Biochemist: The target is 2-amino-4-hydroxy-6-hydroxymethyldihydropteridine pyrophosphokinase from Pseudomonadota: MNHEVSHTLCYLGLGGNLGHPMALFDEVIDYFRAHSCAKAVRESLRFESAPVDATGPNYVNSVLELMWQGNAEQLLHTCMAIESQLGRVRTTRNAPRPIDVDVLLFGQQTVNTSQLKVPHPRMHLRRFVLDPLLQLNPEIEIPGLGPAKNHLPGTLDQIVKAI

The starting nanobody, numbered sequentially along its chain, is: EVQLVESGGGLVQAGGSLRLSCAASGSNFEYSSLRWYRQAPGKQRELVASILPLGLAAYVDSVKGRFTISRDNAENTLYLQMNSLKPEDTAVYYCWDRDLSTNADGYWGQGTQVTVSS

Structure prediction before any mutation:
């Protein structure tokens, strides 16, 4: 019904392991920059954090901001397609994917399906999401949870460093 | 050493077609991100199309629906099928290959000229 071009400001969480090439982050960004439904693509600084268990390489996270022409399900499917393509760089069978691309926010919308929960249900609990998100948009609101900056103090025990 | 050699350029009338090829040697091709760029005289080099290792492609708006990027991993060759060519497509076309298993910068080909006459 709508004839107007409809773009939604979206935030994606990028996550990977230092055991895999950082070039994979660059490829996600470059893919979206070439994608006809995406524009105004910006990446936060990248942040390094310790793994949840005591072994293994540190994690790296960033947040990608973009304007998306389409709905949240189409964006999810695009993120999943990219993950599948870049999963070819795996070092062992059944190893975790070398890069995750998660939908964090889709405008101020709430989506709650079996495949997609937006806002991402744990984003406000994770400093490795909040730090890069707030670097891009210090005043960002999380639907149902208020300003993202109000959640940062509860995560400061998580060690996260910009790289 | 990765070397990329483009071919298939030439002079073509508006509305015509060309197929570009990029032969790679020394490349970890099946694990590479591959792209076509172009540069018109006096302008900056710009992305045209990209293709990921399993075939997921992306196109800039100006060529979407007219150009098709493809890869043949068995022959280590990247292709660009260009249909419905316009004078604005006149440029030197470059292939680009980056091995996603490393953090190395991508490699550039030397380019092939495409000229579209009105």

Structural biologist: All structures and binding outcomes here are computed rather than measured.

Biochemist: Is the nanobody a worse binder after p.Arg98Asn, in CDR3?

Structural biologist: Yes, it is predicted to bind worse. Arg98 forms salt bridges with the target's Glu27 and Asp30, whereas the shorter, neutral asparagine manages only a hydrogen bond to Glu27. Binder Asn103 also loses its hold on target residues 21 to 23. Despite new contacts elsewhere, this acidic patch seems to prefer arginine, so it stays.

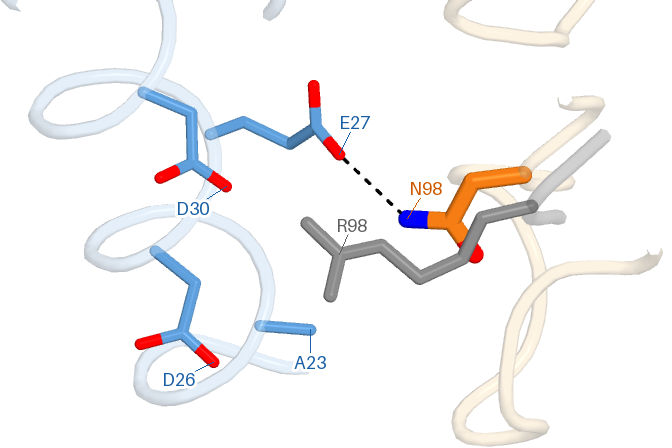
Position 98 in p.Arg98Asn near target Ala23, Asp26, Glu27 and Asp30, with the old side chain gray, the new one orange and target residues blue. Each close-up shows one of several predicted models, with close polar atoms joined by dashes; a bond that most other predictions lack is treated as absent in the text.

Biochemist: Does combining p.Ser33Tyr in CDR1 with p.Ala58Tyr in CDR2 leave binding unchanged?

Structural biologist: No, predicted binding drops sharply. In the parent sequence, Ser33 hydrogen-bonds to target Glu27, and Ala58 nestles against target Tyr31 and Ala34. The candidate cannot be placed reliably on the target. Either ring could crowd a site suited to something small, and neither is kept.

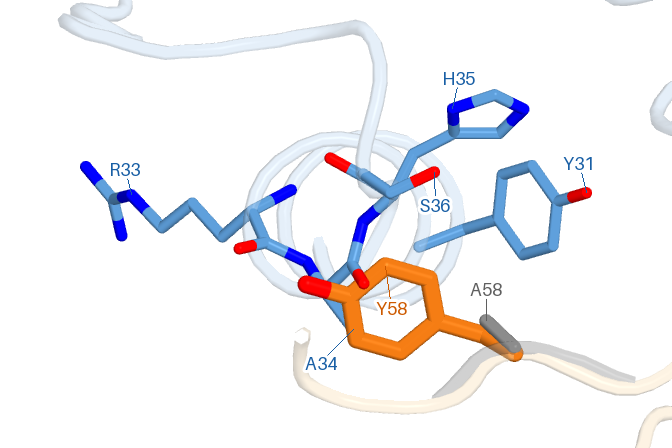
The p.Ala58Tyr mutation, overlaid on the parent's pose, near target Tyr31, Arg33, Ala34, His35 and Ser36.

Biochemist: What would you anticipate from p.Arg35Asn in CDR1 with p.Pro53Leu in CDR2?

Structural biologist: A predicted improvement. Arg35 bridges to target Glu27 and Asp30, while asparagine only grazes Asp30. But where Pro53 skims target Gln85 and Arg88, leucine rests against Arg88. Binder Leu47 also gains contact with target Arg33, and Leu52 with target Glu27 and Tyr31. Better packing may outweigh the lost salt bridges, though neither mutation can take sole credit. Both enter the parent sequence.

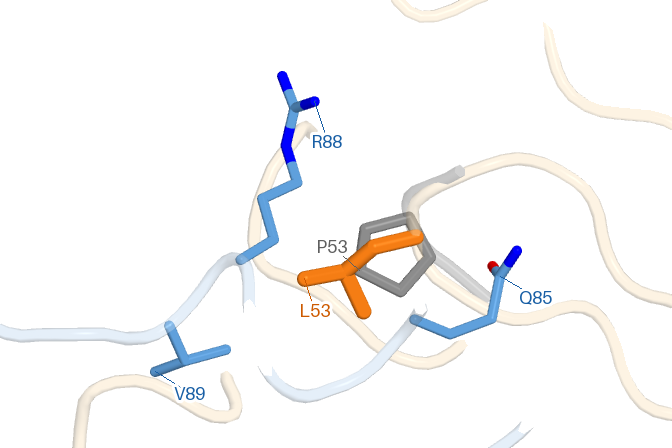
The p.Pro53Leu mutation beside target Gln85, Arg88 and Val89.

Biochemist: Does binding rise with p.Tyr31Arg in CDR1 plus p.Arg98Asn?

Structural biologist: No, it is expected to fall steeply. The binder's Tyr31 lies against target Arg88, and Arg98 now lies along target Ala23 and Asp26. The candidate has no dependable binding position. Arginine at 31 might repel Arg88, but Asn98 is already unfavorable in the starting sequence, so the blame is uncertain. Both are dropped.

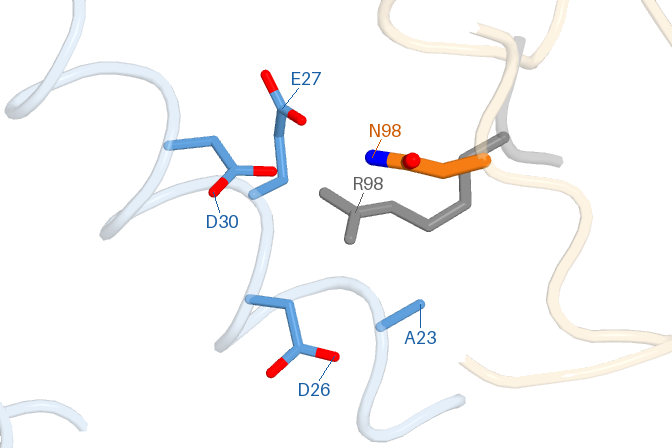
The p.Arg98Asn mutation, overlaid on the parent's pose, near target Ala23, Asp26, Glu27 and Asp30.

Biochemist: How does p.Arg98Lys compare: better, worse or equivalent?

Structural biologist: Worse, by prediction. Arginine presses against target Ala23 and Asp26, while lysine only brushes Ala23. Positive charge alone is apparently insufficient; arginine's reach and broad, flat guanidinium group probably matter too. Arg98 remains.

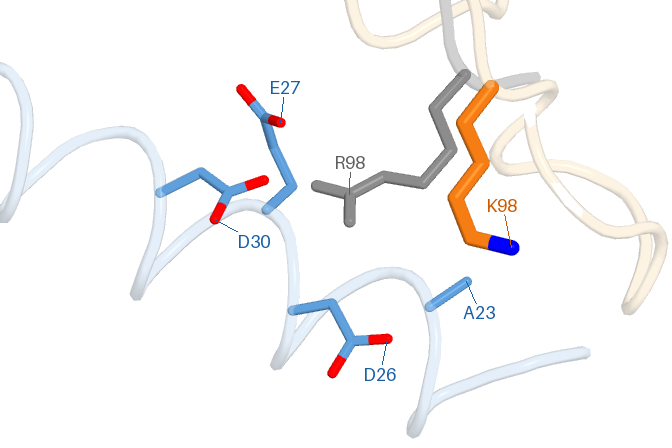
The p.Arg98Lys mutation among target Ala23, Asp26, Glu27 and Asp30.

Biochemist: Is it a worse binder after p.Leu54Gly in CDR2 and p.Ser101Leu in CDR3?

Structural biologist: No, it is predicted to bind better. Glycine gives up Leu54's packing against target Gln85 and Arg88 but keeps the backbone hydrogen bond to Gln85. Ser101 hardly reaches target Pro21 and Val89, whereas leucine leans on Val89 and hydrogen-bonds through its backbone to target His20. Binder Leu100 also meets Val89, and Asn35 bonds to target Asp30. Hydrophobic cover for Val89 plausibly helps, but the mutations are not separated. Both carry forward.

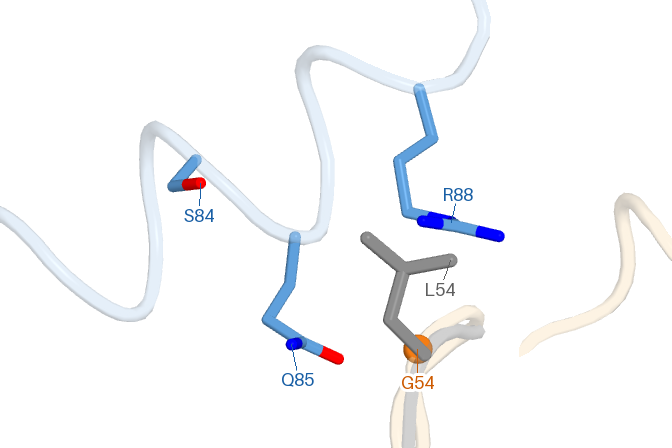
The p.Leu54Gly mutation near target Ser84, Gln85 and Arg88.

Biochemist: Do p.Leu100Ile and p.Leu101Asp, together in CDR3, leave binding unchanged?

Structural biologist: No, computed binding goes far down. Leu100 fits among target Ala23, Leu24, Glu27 and Val89, and Leu101 also covers Val89. The candidate's placement is unreliable. Isoleucine branches closer to the backbone, and aspartate brings charge to a greasy contact; either could be responsible. The leucines stay.

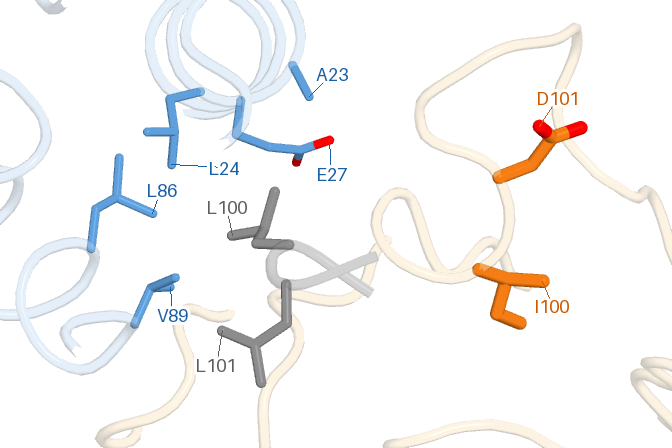
The p.Leu100Ile and p.Leu101Asp mutations, overlaid on the parent's pose, near target Ala23, Leu24, Glu27, Leu86 and Val89.

Biochemist: What would you expect from p.Leu52Ile with p.Leu56Ile, both in CDR2?

Structural biologist: A large predicted decline. Both leucines contact target Tyr31 and Gln85, with Leu52 also reaching Ile82 and Leu56 reaching Ala81. Leu56's backbone bonds to Gln85 too. No convincing complex emerges with the isoleucines. Since they are similarly hydrophobic, shape probably matters at one or both sites. Neither is adopted.

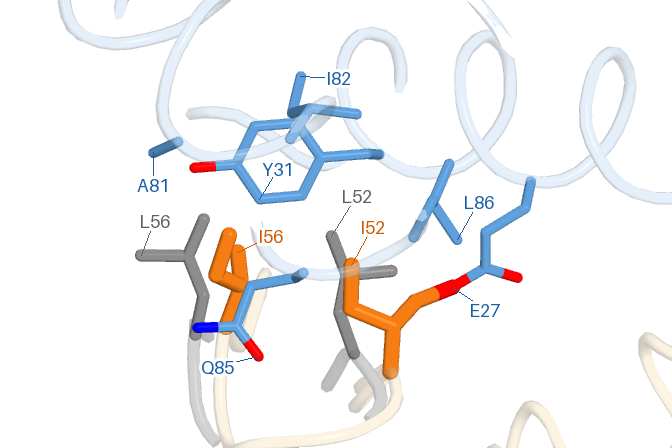
The p.Leu56Ile and p.Leu52Ile mutations near target Glu27, Tyr31, Ala81, Ile82, Gln85 and Leu86.

Biochemist: Does binding rise after p.Thr102Gly in CDR3?

Structural biologist: No, it falls markedly in the prediction. Thr102 only grazes target His20, yet the glycine candidate has no trustworthy placement. The contacts don't explain that; perhaps glycine makes the loop too flexible. Threonine is retained.

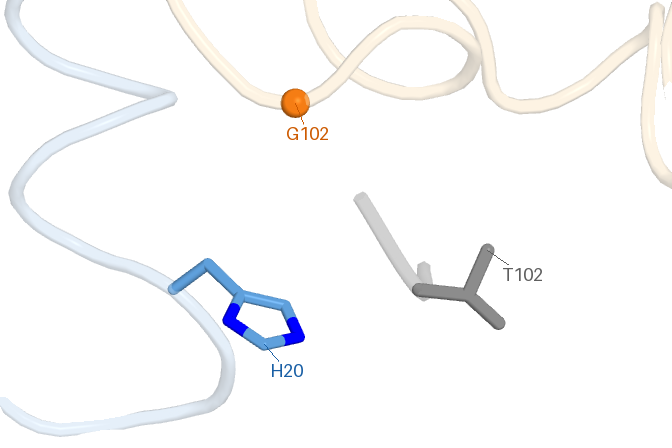
The p.Thr102Gly mutation, overlaid on the parent's pose, near target His20.

Biochemist: Evaluate p.Leu53Ile with p.Ala58Phe in CDR2: better, worse or equivalent?

Structural biologist: A much worse binder, as modelled. Leu53 rests on target Arg88, and Ala58 tucks against target Tyr31, Ala34 and His35. The candidate's docking is uncertain. This echoes the tyrosine at 58 and suggests little room there, although each ring comes with another mutation. The parent sequence stands.

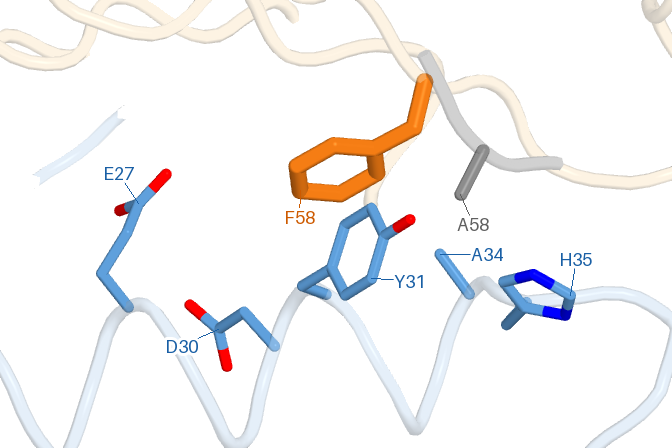
The p.Ala58Phe mutation near target Glu27, Asp30, Tyr31, Ala34 and His35.

Biochemist: Does p.Leu34Phe, in CDR1, make it a worse binder?

Structural biologist: No, it is predicted to bind better. Neither residue touches the target consistently. However, binder Ser50 gains a hydrogen bond to target Glu27 and contact with target Tyr31, while Arg98 trades a salt bridge with Asp26 for one with Asp30. I infer an indirect effect, perhaps the larger ring adjusting how the nanobody presents its binding face. Phe34 joins the parent sequence.

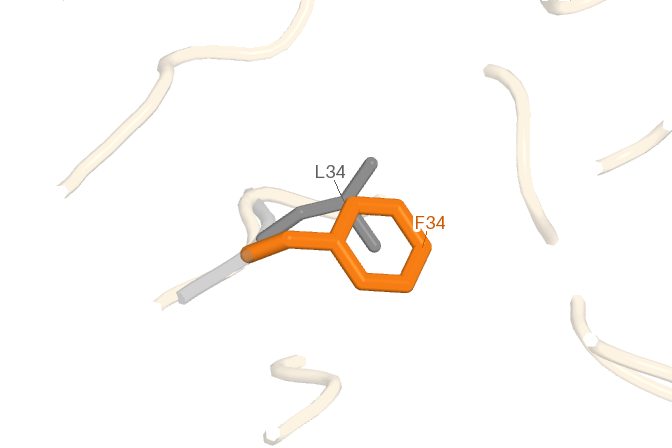
The p.Leu34Phe mutation, with no target residue close enough to draw.

Biochemist: Does p.Leu100Phe leave binding unchanged?

Structural biologist: No, predicted binding drops a long way. Leucine sits among target Ala23, Leu24, Glu27 and Val89, while phenylalanine yields no credible arrangement. As this mutation comes alone, it suggests that the site needs a particular shape as well as hydrophobicity. Leu100 stays.

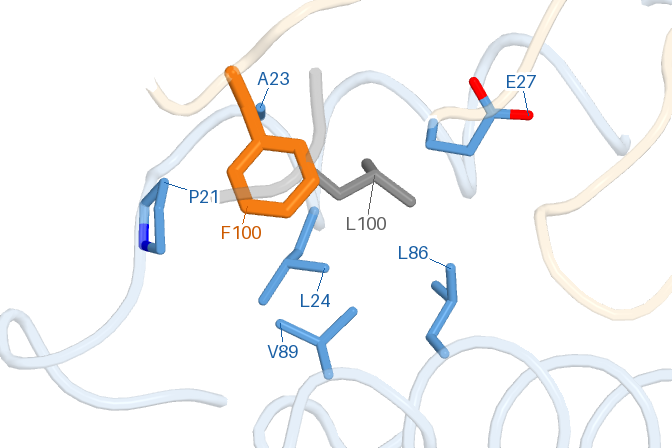
The p.Leu100Phe mutation, overlaid on the parent's pose, near target Pro21, Ala23, Leu24, Glu27, Leu86 and Val89.

Biochemist: What would you anticipate from p.Leu100Tyr with p.Leu101Val?

Structural biologist: A steep decline in expected binding. The parent's leucines both meet target Val89, with Leu100 extending to Ala23, Leu24 and Glu27. The candidate cannot be positioned with confidence. Tyrosine may fit as poorly as phenylalanine, and the shorter valine may fall short of Val89. Both are discarded.

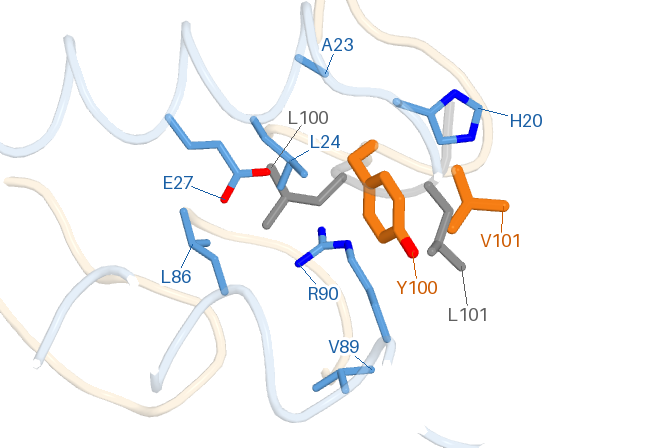
The p.Leu100Tyr and p.Leu101Val mutations near target His20, Ala23, Leu24, Glu27, Leu86, Val89 and Arg90.

Biochemist: Does binding rise with p.Tyr31Glu in CDR1 and p.Asp99Gly in CDR3?

Structural biologist: No, it is computed to fall sharply. Binder Tyr31 now only skims target Arg88, and Asp99 only skims target Ala23. Glutamate could in principle pair with Arg88, but no reliable complex appears. Such light contacts don't account for the loss, which may involve loop shape. Neither mutation is kept.

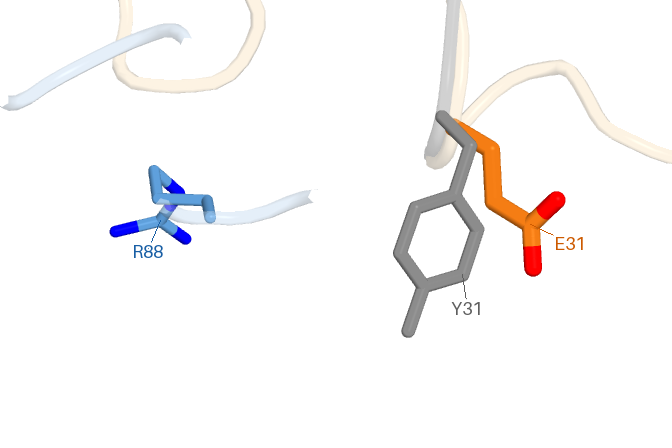
The p.Tyr31Glu mutation, overlaid on the parent's pose, near target Arg88.

Biochemist: And p.Ser50His with p.Gly54Thr in CDR2: better, worse or equivalent?

Structural biologist: Much worse, according to the prediction. Histidine keeps serine's hydrogen bond to target Glu27 and contact with target Tyr31. Threonine keeps the backbone bond to target Gln85, adds another hydrogen bond there and reaches Arg88; Leu53's backbone also bonds to Gln85. But binder Ser33 loses packing with Glu27, Asn35 its bond to Asp30, and Gly55 its bond to Gln85. Larger side chains may displace their neighbors, though the contacts hardly explain so large a drop. The parent sequence is unchanged.

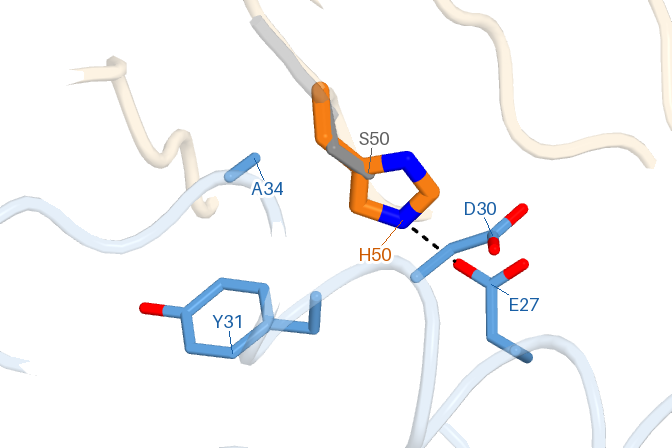
The p.Ser50His mutation near target Glu27, Asp30, Tyr31 and Ala34.

Biochemist: Is it a worse binder after p.Asn35Arg in CDR1 and p.Leu100Ala in CDR3?

Structural biologist: Yes, predicted binding is far worse. Arginine turns Asn35's hydrogen bond to target Asp30 into a salt bridge, but alanine scarcely reaches target Ala23, Leu24 and Glu27, and misses Val89. Binder Leu56 gains target Ile82, while Ser33 and Ser50 lose interactions with Glu27, and Leu47 with target Arg33. Lost leucine packing is a plausible cause, although arginine may contribute. Neither carries forward.

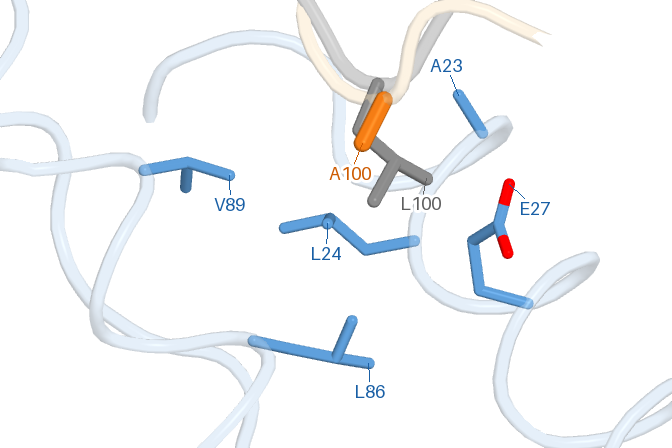
The p.Leu100Ala mutation near target Ala23, Leu24, Glu27, Leu86 and Val89.

Biochemist: Which design is best overall?

Structural biologist: The one carrying p.Leu34Phe, p.Arg35Asn, p.Pro53Leu, p.Leu54Gly and p.Ser101Leu. It is predicted to bind far better than the start, with a confidently modelled interface.

Its sequence is: EVQLVESGGGLVQAGGSLRLSCAASGSNFEYSSFNWYRQAPGKQRELVASILLGGLAAYVDSVKGRFTISRDNAENTLYLQMNSLKPEDTAVYYCWDRDLLTNADGYWGQGTQVTVSS

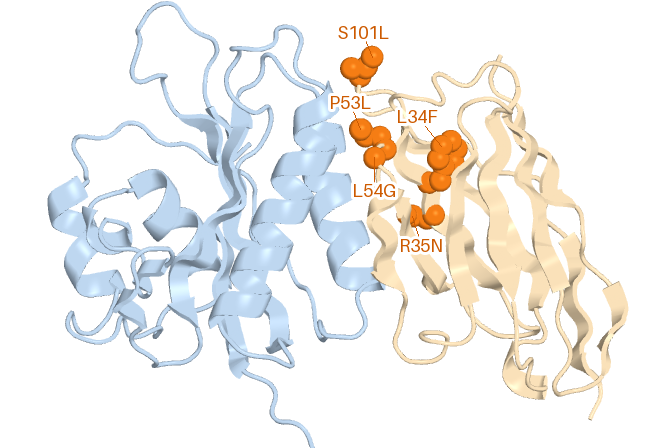
The final complex, with the target pale blue, the binder pale orange and side chains that differ from the start as orange spheres.

Biochemist: What does this target want from a binder?

Structural biologist: The predictions favor close-fitting leucines and precise polar contacts on a largely helical surface. In CDR3, that means Arg98 against the target's acidic Asp26, Glu27 and Asp30, Leu100 among Ala23, Leu24 and Val89, and Leu101 on Val89. Binder Ser33, Ser50 and Asn35 supply compact hydrogen-bonding groups for Glu27 and Asp30.

In CDR2, the favored design sets Leu52 and Leu56 against target Tyr31 and Gln85, Leu53 against Arg88, and a small Ala58 by target Ala34. Backbone hydrogen bonds run from binder positions 54 to 56 to Gln85, and from 59 and 60 to Ala34. Away from direct contact, phenylalanine at binder position 34 helps.

The predictions disfavor asparagine or lysine at 98, phenylalanine at 100 and glycine at 102. With less certainty, because these mutations come in pairs, they also argue against other replacements for Leu100, rings at 33, 50 or 58, charge at 31 or 101, and isoleucine in place of the CDR2 leucines.